# Shaping a nanobody against a head decoration protein

The target, head decoration protein from Enterobacteriaceae: MPTPYTQLLSGTQELVSTLACFASAGEIKARTPLMQNGAGLMVEWDGTPGKAVYLTISDINTATKNRAQVYKCGVFNIDEINWPDTADTFEKKVSAFVGSGISVQPLGQ

The starting binder, a 113-residue nanobody: EVQLVESGGGVVQPGGSLRLSCVASRITSSRYAMAWYRQTPGNQRDWLATITGYGRLHYADSVKGRFTVSRDNAKNTVYLQMNSLRPEDTALYYCRDLYDDYWGQGTLVTVSS

Structure prediction before any mutation:
Amino acid sequence: MPTPYTQLLSGTQELVSTLACFASAGEIKARTPLMQNGAGLMVEWDGTPGKAVYLTISDINTATKNRAQVYKCGVFNIDEINWPDTADTFEKKVSAFVGSGISVQPLGQ
Amino acid sequence: EVQLVESGGGVVQPGGSLRLSCVASRITSSRYAMAWYRQTPGNQRDWLATITGYGRLHYADSVKGRFTVSRDNAKNTVYLQMNSLRPEDTALYYCRDLYDDYWGQGTLVTVSS
């Protein structure tokens, strides 16, 4: 049985942004993985596998803004992401976003 | 599950110094993020400084160079050293656990002649 048309095309994931609410906690640099804290607010991802949900688009001063657009979906170059020091292996980086709309991978070279 | 208690507030003259303490009932791992805020009546809480478990430090422009955040892991305590205090630094000062999102009850700092 051939795959239904919609399932066959589900591998074409577009870049999608959404508005996210942040804990007021200073600057977060562009292309930084984000997770929810205990109140559901965005903070920098702490390195826990599967907890990263968004990626920052630009530098955000969360001390002066509590909302900003973030990437929700997309396939990103793993080497362009501002990883925390605790994510020091390829495996930790790839595992960060599992279950989200974001995937990370090296460029084809 | 985490309780935060601030202390060290008081009355100080302009130009003076104070050190605030924030004691946590436990630190669950080396991966924590603790922040200091202040609030004057009728206003929102203003972020001042953040420290993470690996020593990343961030400061609001209004306090950079005057305030220093630090920690003592053996005592589960984060400190805010406040130097060159000004009357506009008068506020209720709070600490916050950013990852679990708990707040302390605050400690009052008054800078006055």

The site combines target strand residues M35, N37, V43 and E44 with nearby loops. The binder's framework residues Y37 and W47, with T50 of CDR2, meet the target's S24–G26 loop, while binder R56 forms a salt bridge with target E44. In CDR3, L98, Y99 and D101 hydrogen-bond to target N37 and G38.

Every structure and binding outcome here is predicted rather than measured. Numbering runs sequentially along each chain, not by an antibody scheme. Each step applies swaps to the binder and compares the result with the reference, the best design so far.

## Step 1

How would R31L + R96N change the interaction with the target?

Prediction: It would weaken it greatly. In the reference, R31 of CDR1 grazes target D46, and R96 of CDR3 lies lightly against target A23, S24, N37 and L41. Both positive charges go, and no reliable pose remains to show which matters.

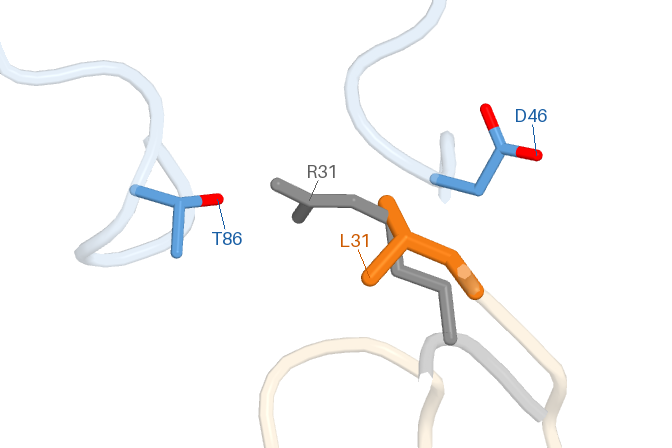
R31L beside target D46 and T86, with the old side chain gray, the new one orange and target residues blue. In every panel, a dashed line is a polar contact in that particular model; the text counts only contacts that most of the models share.

## Step 2

After Y54Q + R96Y + L98W, does the binder attach better?

Prediction: No, far less well. Binder Y54 normally rests on target T86, and L98 on target A25. Two large rings may crowd CDR3, but the variant's placement is too uncertain to tell.

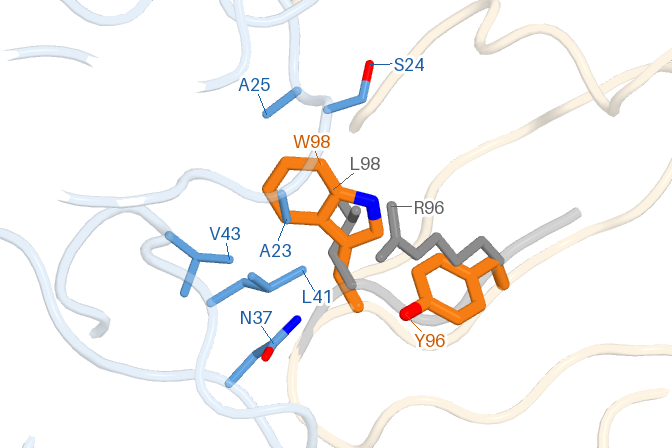
L98W and R96Y near target A23–A25, N37, L41 and V43.

## Step 3

Would we regret ordering T52Y + D100E?

Prediction: No, binding improves. T52 in CDR2 has no stable contact, whereas tyrosine reaches target E44 and packs against it. Position 100 skims target G38 with either acid, so the ring is the likelier, though unproven, contributor. This becomes the reference.

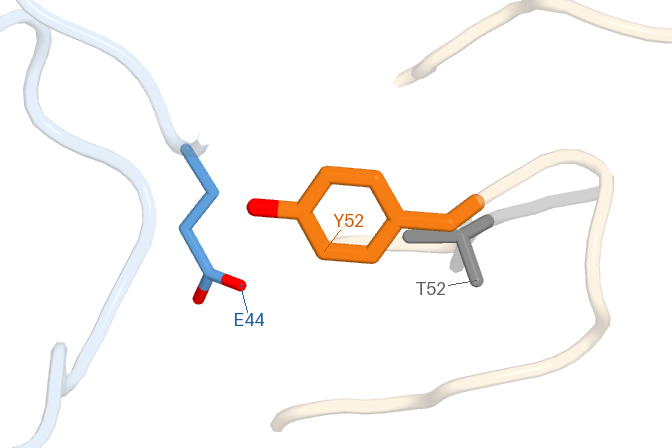
T52Y beside target E44.

## Step 4

What happens to binding in the R96L + D101Y variant?

Prediction: It likely goes down. L96 loses arginine's light contacts. Y101 lies against target G38 and A39 but gives up aspartate's packing and hydrogen bond with target N37. A new contact between binder L98 and target V43 apparently cannot compensate.

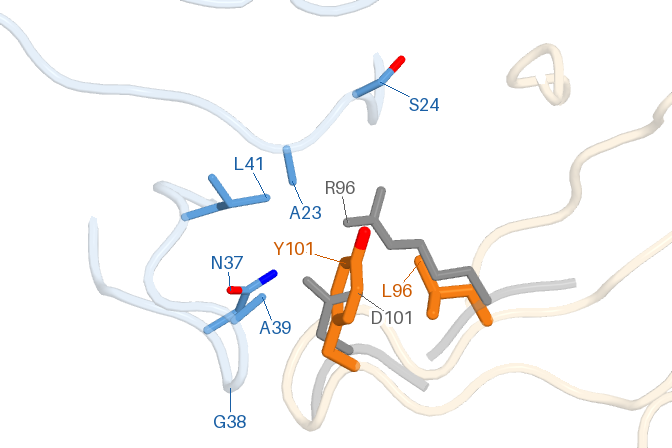
D101Y and R96L near target A23, S24, N37–A39 and L41.

## Step 5

Should we prioritize L98M + D101T?

Prediction: No, binding falls sharply. Both original residues hydrogen-bond to target N37, L98 through its backbone. A more flexible side chain at 98 and an uncharged one at 101 may unsettle that arrangement, though no trustworthy pose emerges.

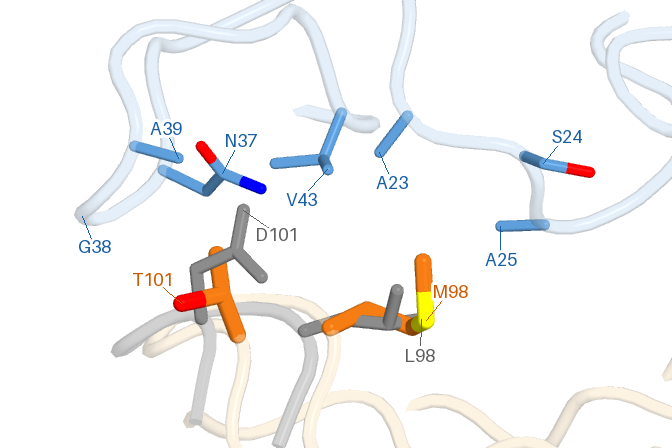
L98M and D101T near target A23–A25, N37–A39 and V43.

## Step 6

What does Y54D + L98G + E100I do to the bound state?

Prediction: It is strongly destabilised, with no convincing docked arrangement. The swaps remove the ring that meets target T86 and the leucine that meets target A25. Lost packing is a plausible cause, and glycine may also loosen CDR3.

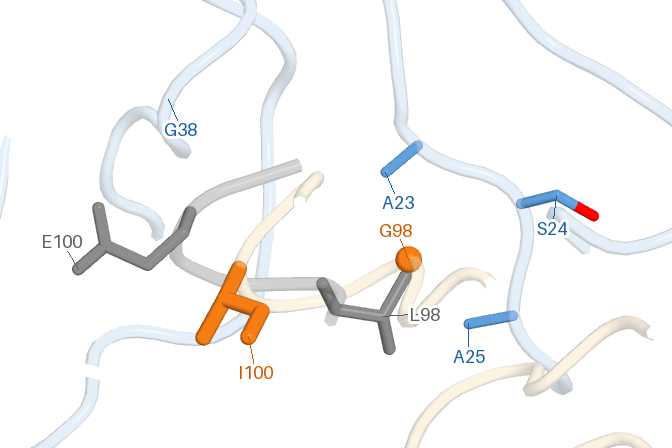
L98G and E100I near target A23–A25 and G38.

## Step 7

How would R31Y + E100K change the interaction?

Prediction: It likely wouldn't change it. Y31 packs against target D46, which arginine only brushes, while binder D101 loses its hydrogen bond to target N37. Position 100 stays at the fringe of target G38 despite reversing charge. Gain and loss may cancel, and the reference stays.

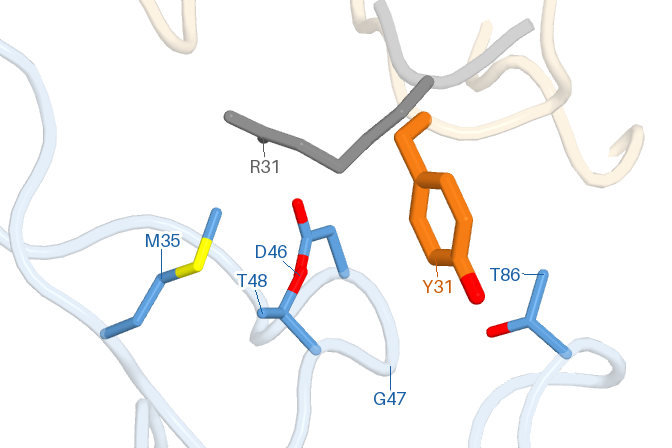
R31Y near target M35, D46–T48 and T86.

## Step 8

Does the binder hold on better after R56A + E100P?

Prediction: No, less well. Alanine cannot keep the salt bridge to target E44, though binder Y52 now hydrogen-bonds there. P100 takes over the backbone bond to target G38 from binder Y99, which leaves target V43 and D46 for N37. Either the lost charge pair or the rearranged loop could be responsible.

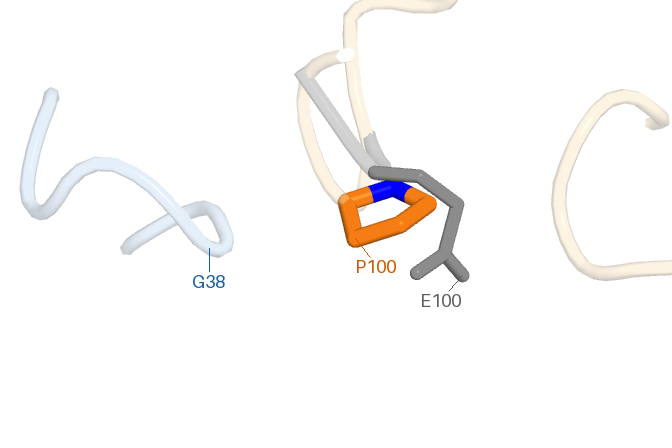
E100P beside target G38.

## Step 9

Is R31I + Y54S + R56Y an order we would regret?

Prediction: Probably, as binding gets much worse. I31 barely reaches target D46, S54 loses the packing on target T86, and Y56 offers nothing in place of the salt bridge to target E44. Giving up two CDR2 contacts at once is the likely cost.

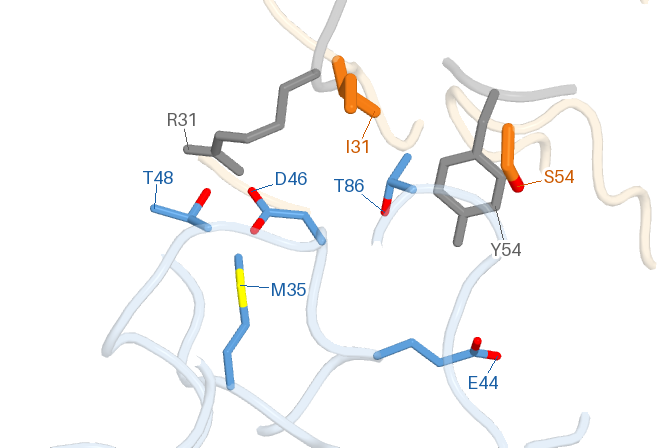
R31I and Y54S near target M35, E44, D46, T48 and T86.

## Step 10

Where does binding go with L98V + D101S?

Prediction: It likely drops steeply. Shorter side chains may fall short of target A25 and N37, but without a dependable pose that is conjecture. As in step 5, changing this CDR3 pair fares badly.

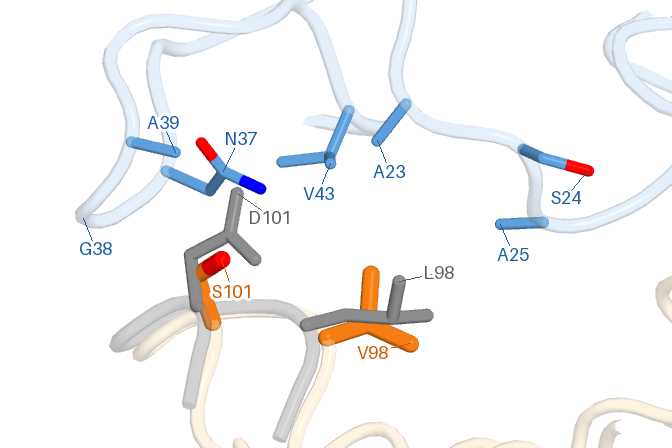
L98V and D101S near target A23–A25, N37–A39 and V43.

## Step 11

Does T28P + G53L deserve priority?

Prediction: Yes, binding rises. Neither position, in CDR1 and CDR2 respectively, holds a target contact before or after. Elsewhere, binder L98 gains target V43, and Y99 packs on target E44 and hydrogen-bonds to its backbone, while D101 loses its bond to target N37. Adding proline and removing glycine both restrict a backbone, so the benefit may come through loop shape. Both swaps enter the reference.

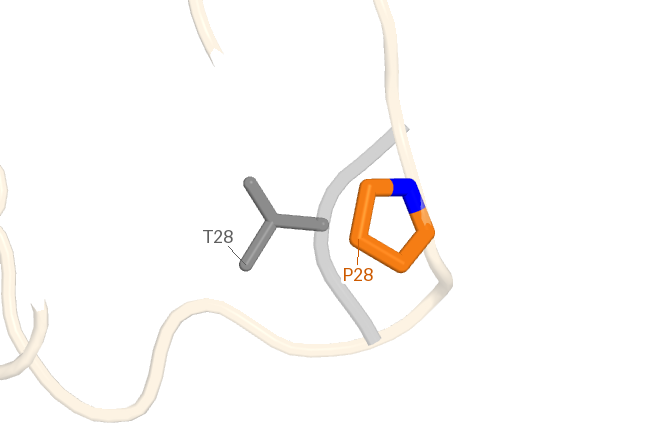
T28P, with no target residue close enough to draw.

## Step 12

How does T50I + Y99L affect the bound state?

Prediction: It is greatly destabilised. Isoleucine lacks the hydroxyl that bonds T50 to the backbone of target A25. L99 keeps the backbone bond to target G38 but loses tyrosine's contacts with M35, V43, E44 and D46. Binder Y32 picks up some of these, apparently not enough, and W47 loses its packing on target S24.

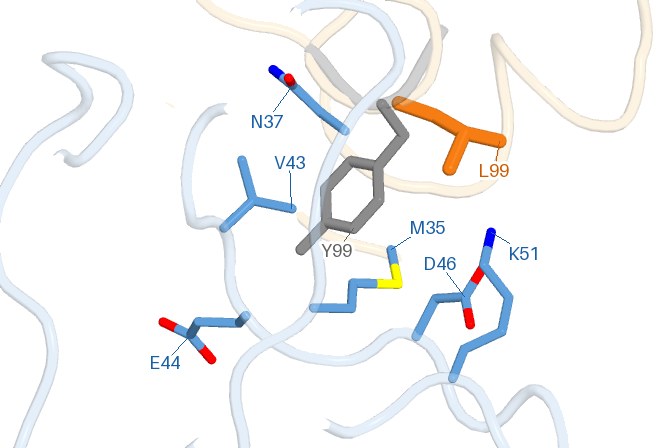
Y99L near target M35, N37, V43, E44, D46 and K51.

## Step 13

How would S29V + L57T + H58Q alter the interaction?

Prediction: It would strengthen it. Positions 29 and 57 stay off the target. Where H58 only packs on target E27, glutamine also reaches G26 and hydrogen-bonds to the E27 backbone, a job that suits its amide.

Binder Y52, L53 and Y54 pick up packing on target E44, T86 and D85 respectively, while the CDR3 gains of step 11 lapse. A better-seated CDR2 may explain the result, though no swap is isolated. All three join the reference.

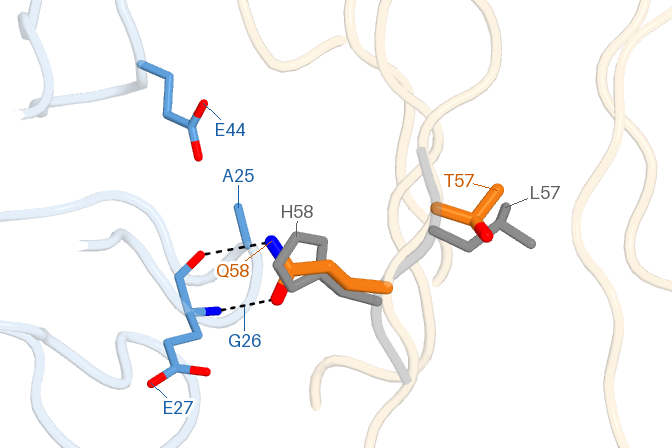
H58Q and L57T near target A25–E27 and E44.

## Step 14

Is attachment better after Y52Q + L53R + Y99F?

Prediction: No, it is weaker. R53 trades packing on target T86 for a salt bridge and a bond to the backbone of target D46. However, Q52 scarcely meets target E44, and F99 keeps M35 and G38 but loses V43 and D46. The new charge pair seems not to repay the lost packing.

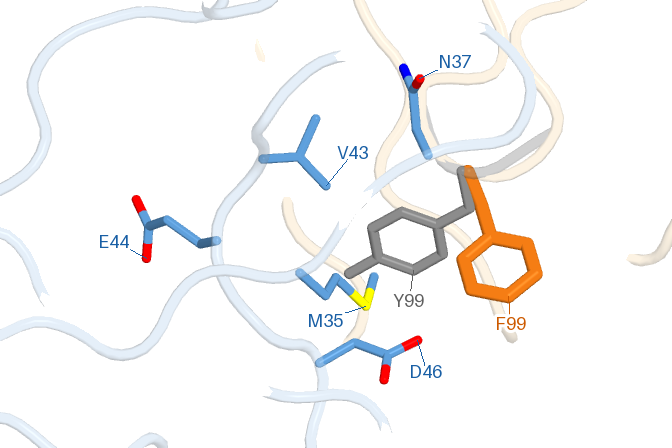
Y99F near target M35, N37, V43, E44 and D46.

## Step 15

Would we regret making E100D + D101Q?

Prediction: Probably, since binding gets far worse. D100 restores the starting residue and remains peripheral. Q101, longer and neutral, lies on target G38 and A39 but no longer packs or bonds with N37, which makes it the stronger suspect.

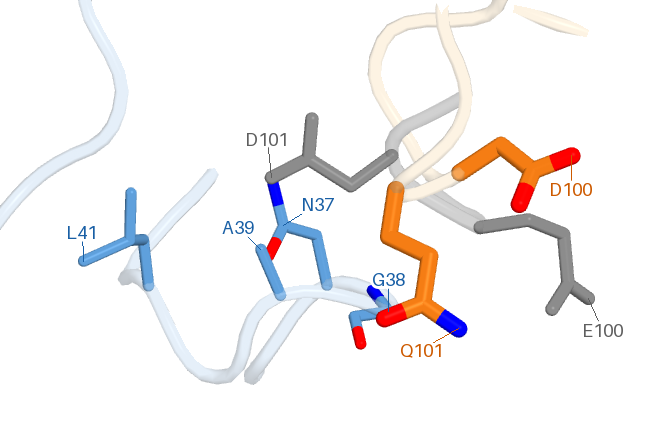
D101Q and E100D near target N37–A39 and L41.

## Step 16

What becomes of binding with Y54D + L98I + D101M?

Prediction: It likely falls a long way. D54 replaces a packing ring with a negative charge beside target D85, inviting repulsion, and binder L53 leaves target T86. M101 keeps only target A39. I98 preserves leucine's contacts and adds target V43, so the visible losses lie elsewhere.

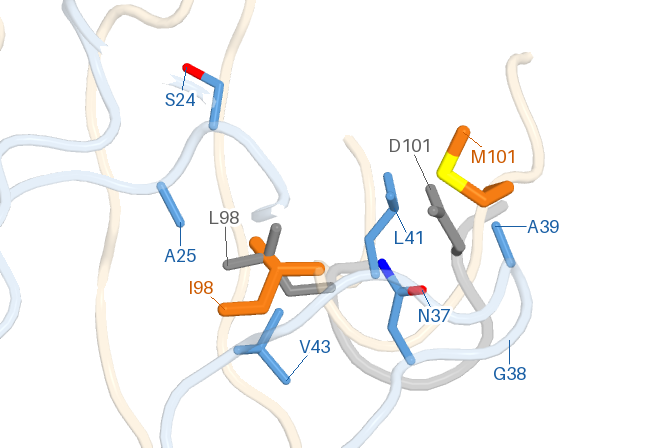
L98I and D101M near target S24, A25, N37–A39, L41 and V43.

## Step 17

Should Y52D + E100R go to the front of the queue?

Prediction: No, binding falls heavily. D52 loses the packing on target E44, and binder R56 loses its salt bridge there, perhaps because one acid repels the other. R100 still only skims target G38. Binder L53 and Y54 shift to new contacts, and D101 loses its bond to target N37.

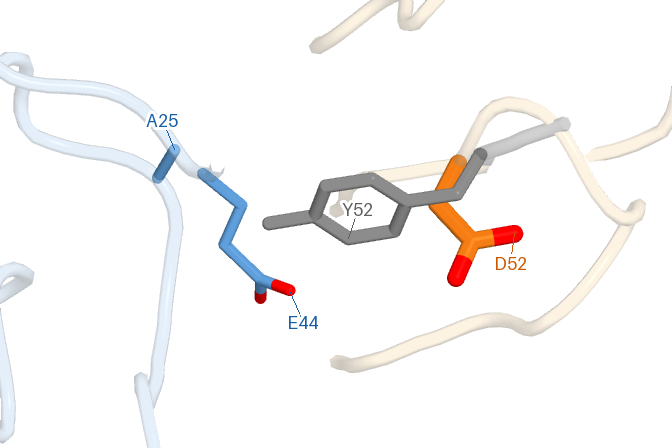
Y52D near target A25 and E44.

## Step 18

How does the bound state respond to Q58I + Y99L + D101G?

Prediction: It is severely destabilised, and no credible pose is found. The swaps remove the amide that bonds to target E27, the ring that covers M35 and V43, and the carboxylate that meets N37. Their separate costs cannot be read.

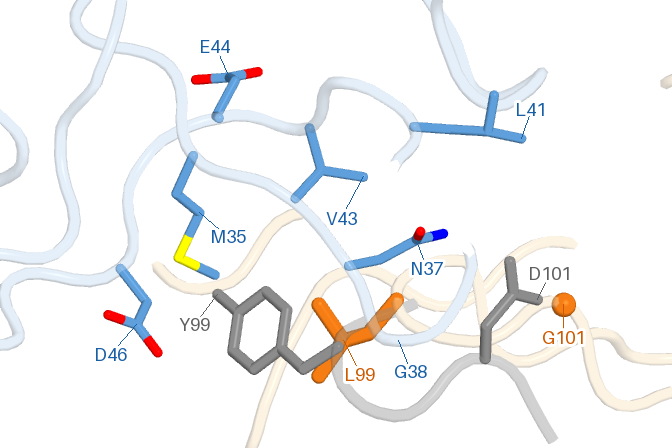
Y99L and D101G near target M35, N37, G38, L41, V43, E44 and D46.

## Step 19

How would R96W + L98I change the interaction?

Prediction: It would weaken it substantially. W96 packs on target A23, where arginine makes only light contact, and I98 keeps leucine's contacts. Binder Y52 and Y99 gain bonds to the target backbone, but D101 moves from target N37 toward G38. The bulky ring may displace it, though the contacts only partly explain so large a drop.

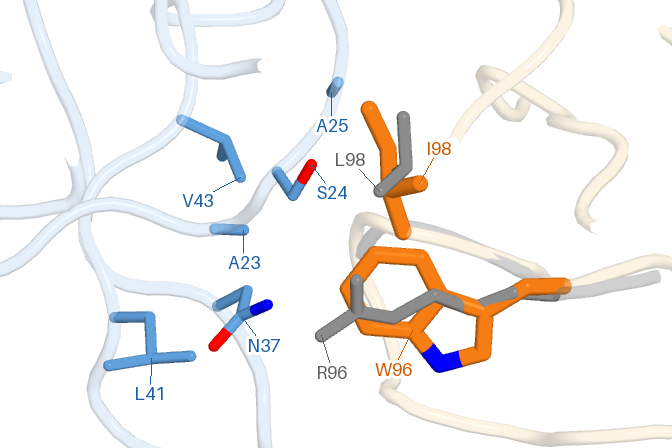
L98I and R96W near target A23–A25, N37, L41 and V43.

## What this target wants

The best design comes from step 13, with the sequence: EVQLVESGGGVVQPGGSLRLSCVASRIPVSRYAMAWYRQTPGNQRDWLATIYLYGRTQYADSVKGRFTVSRDNAKNTVYLQMNSLRPEDTALYYCRDLYEDYWGQGTLVTVSS

It carries T28P + S29V + T52Y + G53L + L57T + H58Q + D100E. Its modelled interface is confident, and it is predicted to bind far better than the start.

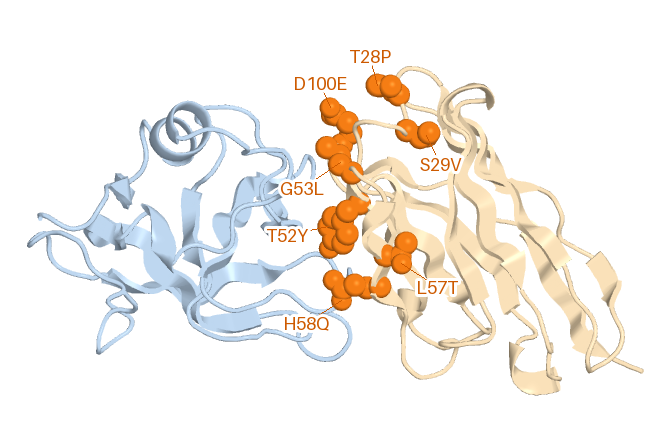
The final complex, with the target pale blue, the binder pale orange and side chains that differ from the start as orange spheres.

Because swaps always come in groups, preferences at single positions are inferences. The predictions favor keeping the binder's Y37, W47 and hydroxyl-bearing T50 against the target's S24–G26 loop, with Q58 extending that contact to the E27 backbone. They favor an aromatic ring at 52 and a positive charge at 56 for target E44, and leucine at 53 and tyrosine at 54 for the D85–T86 loop.

In CDR3, they favor the starting residues: L98 against target A25, Y99 across M35, V43 and D46, and the short, acidic D101 at N37. Every variant replacing one of these, or R96, is predicted to bind worse. D101's hydrogen bond cannot be the whole reason, since it disappears in steps 7 and 11 without a net penalty. Binder positions 31 and 100 appear more forgiving.

The predictions argue against acids at 52 or 54, which face target acids, against trading away aromatic packing, and against remodelling the CDR3 core. The computed gains come with CDR2 swaps that leave the existing anchors in place.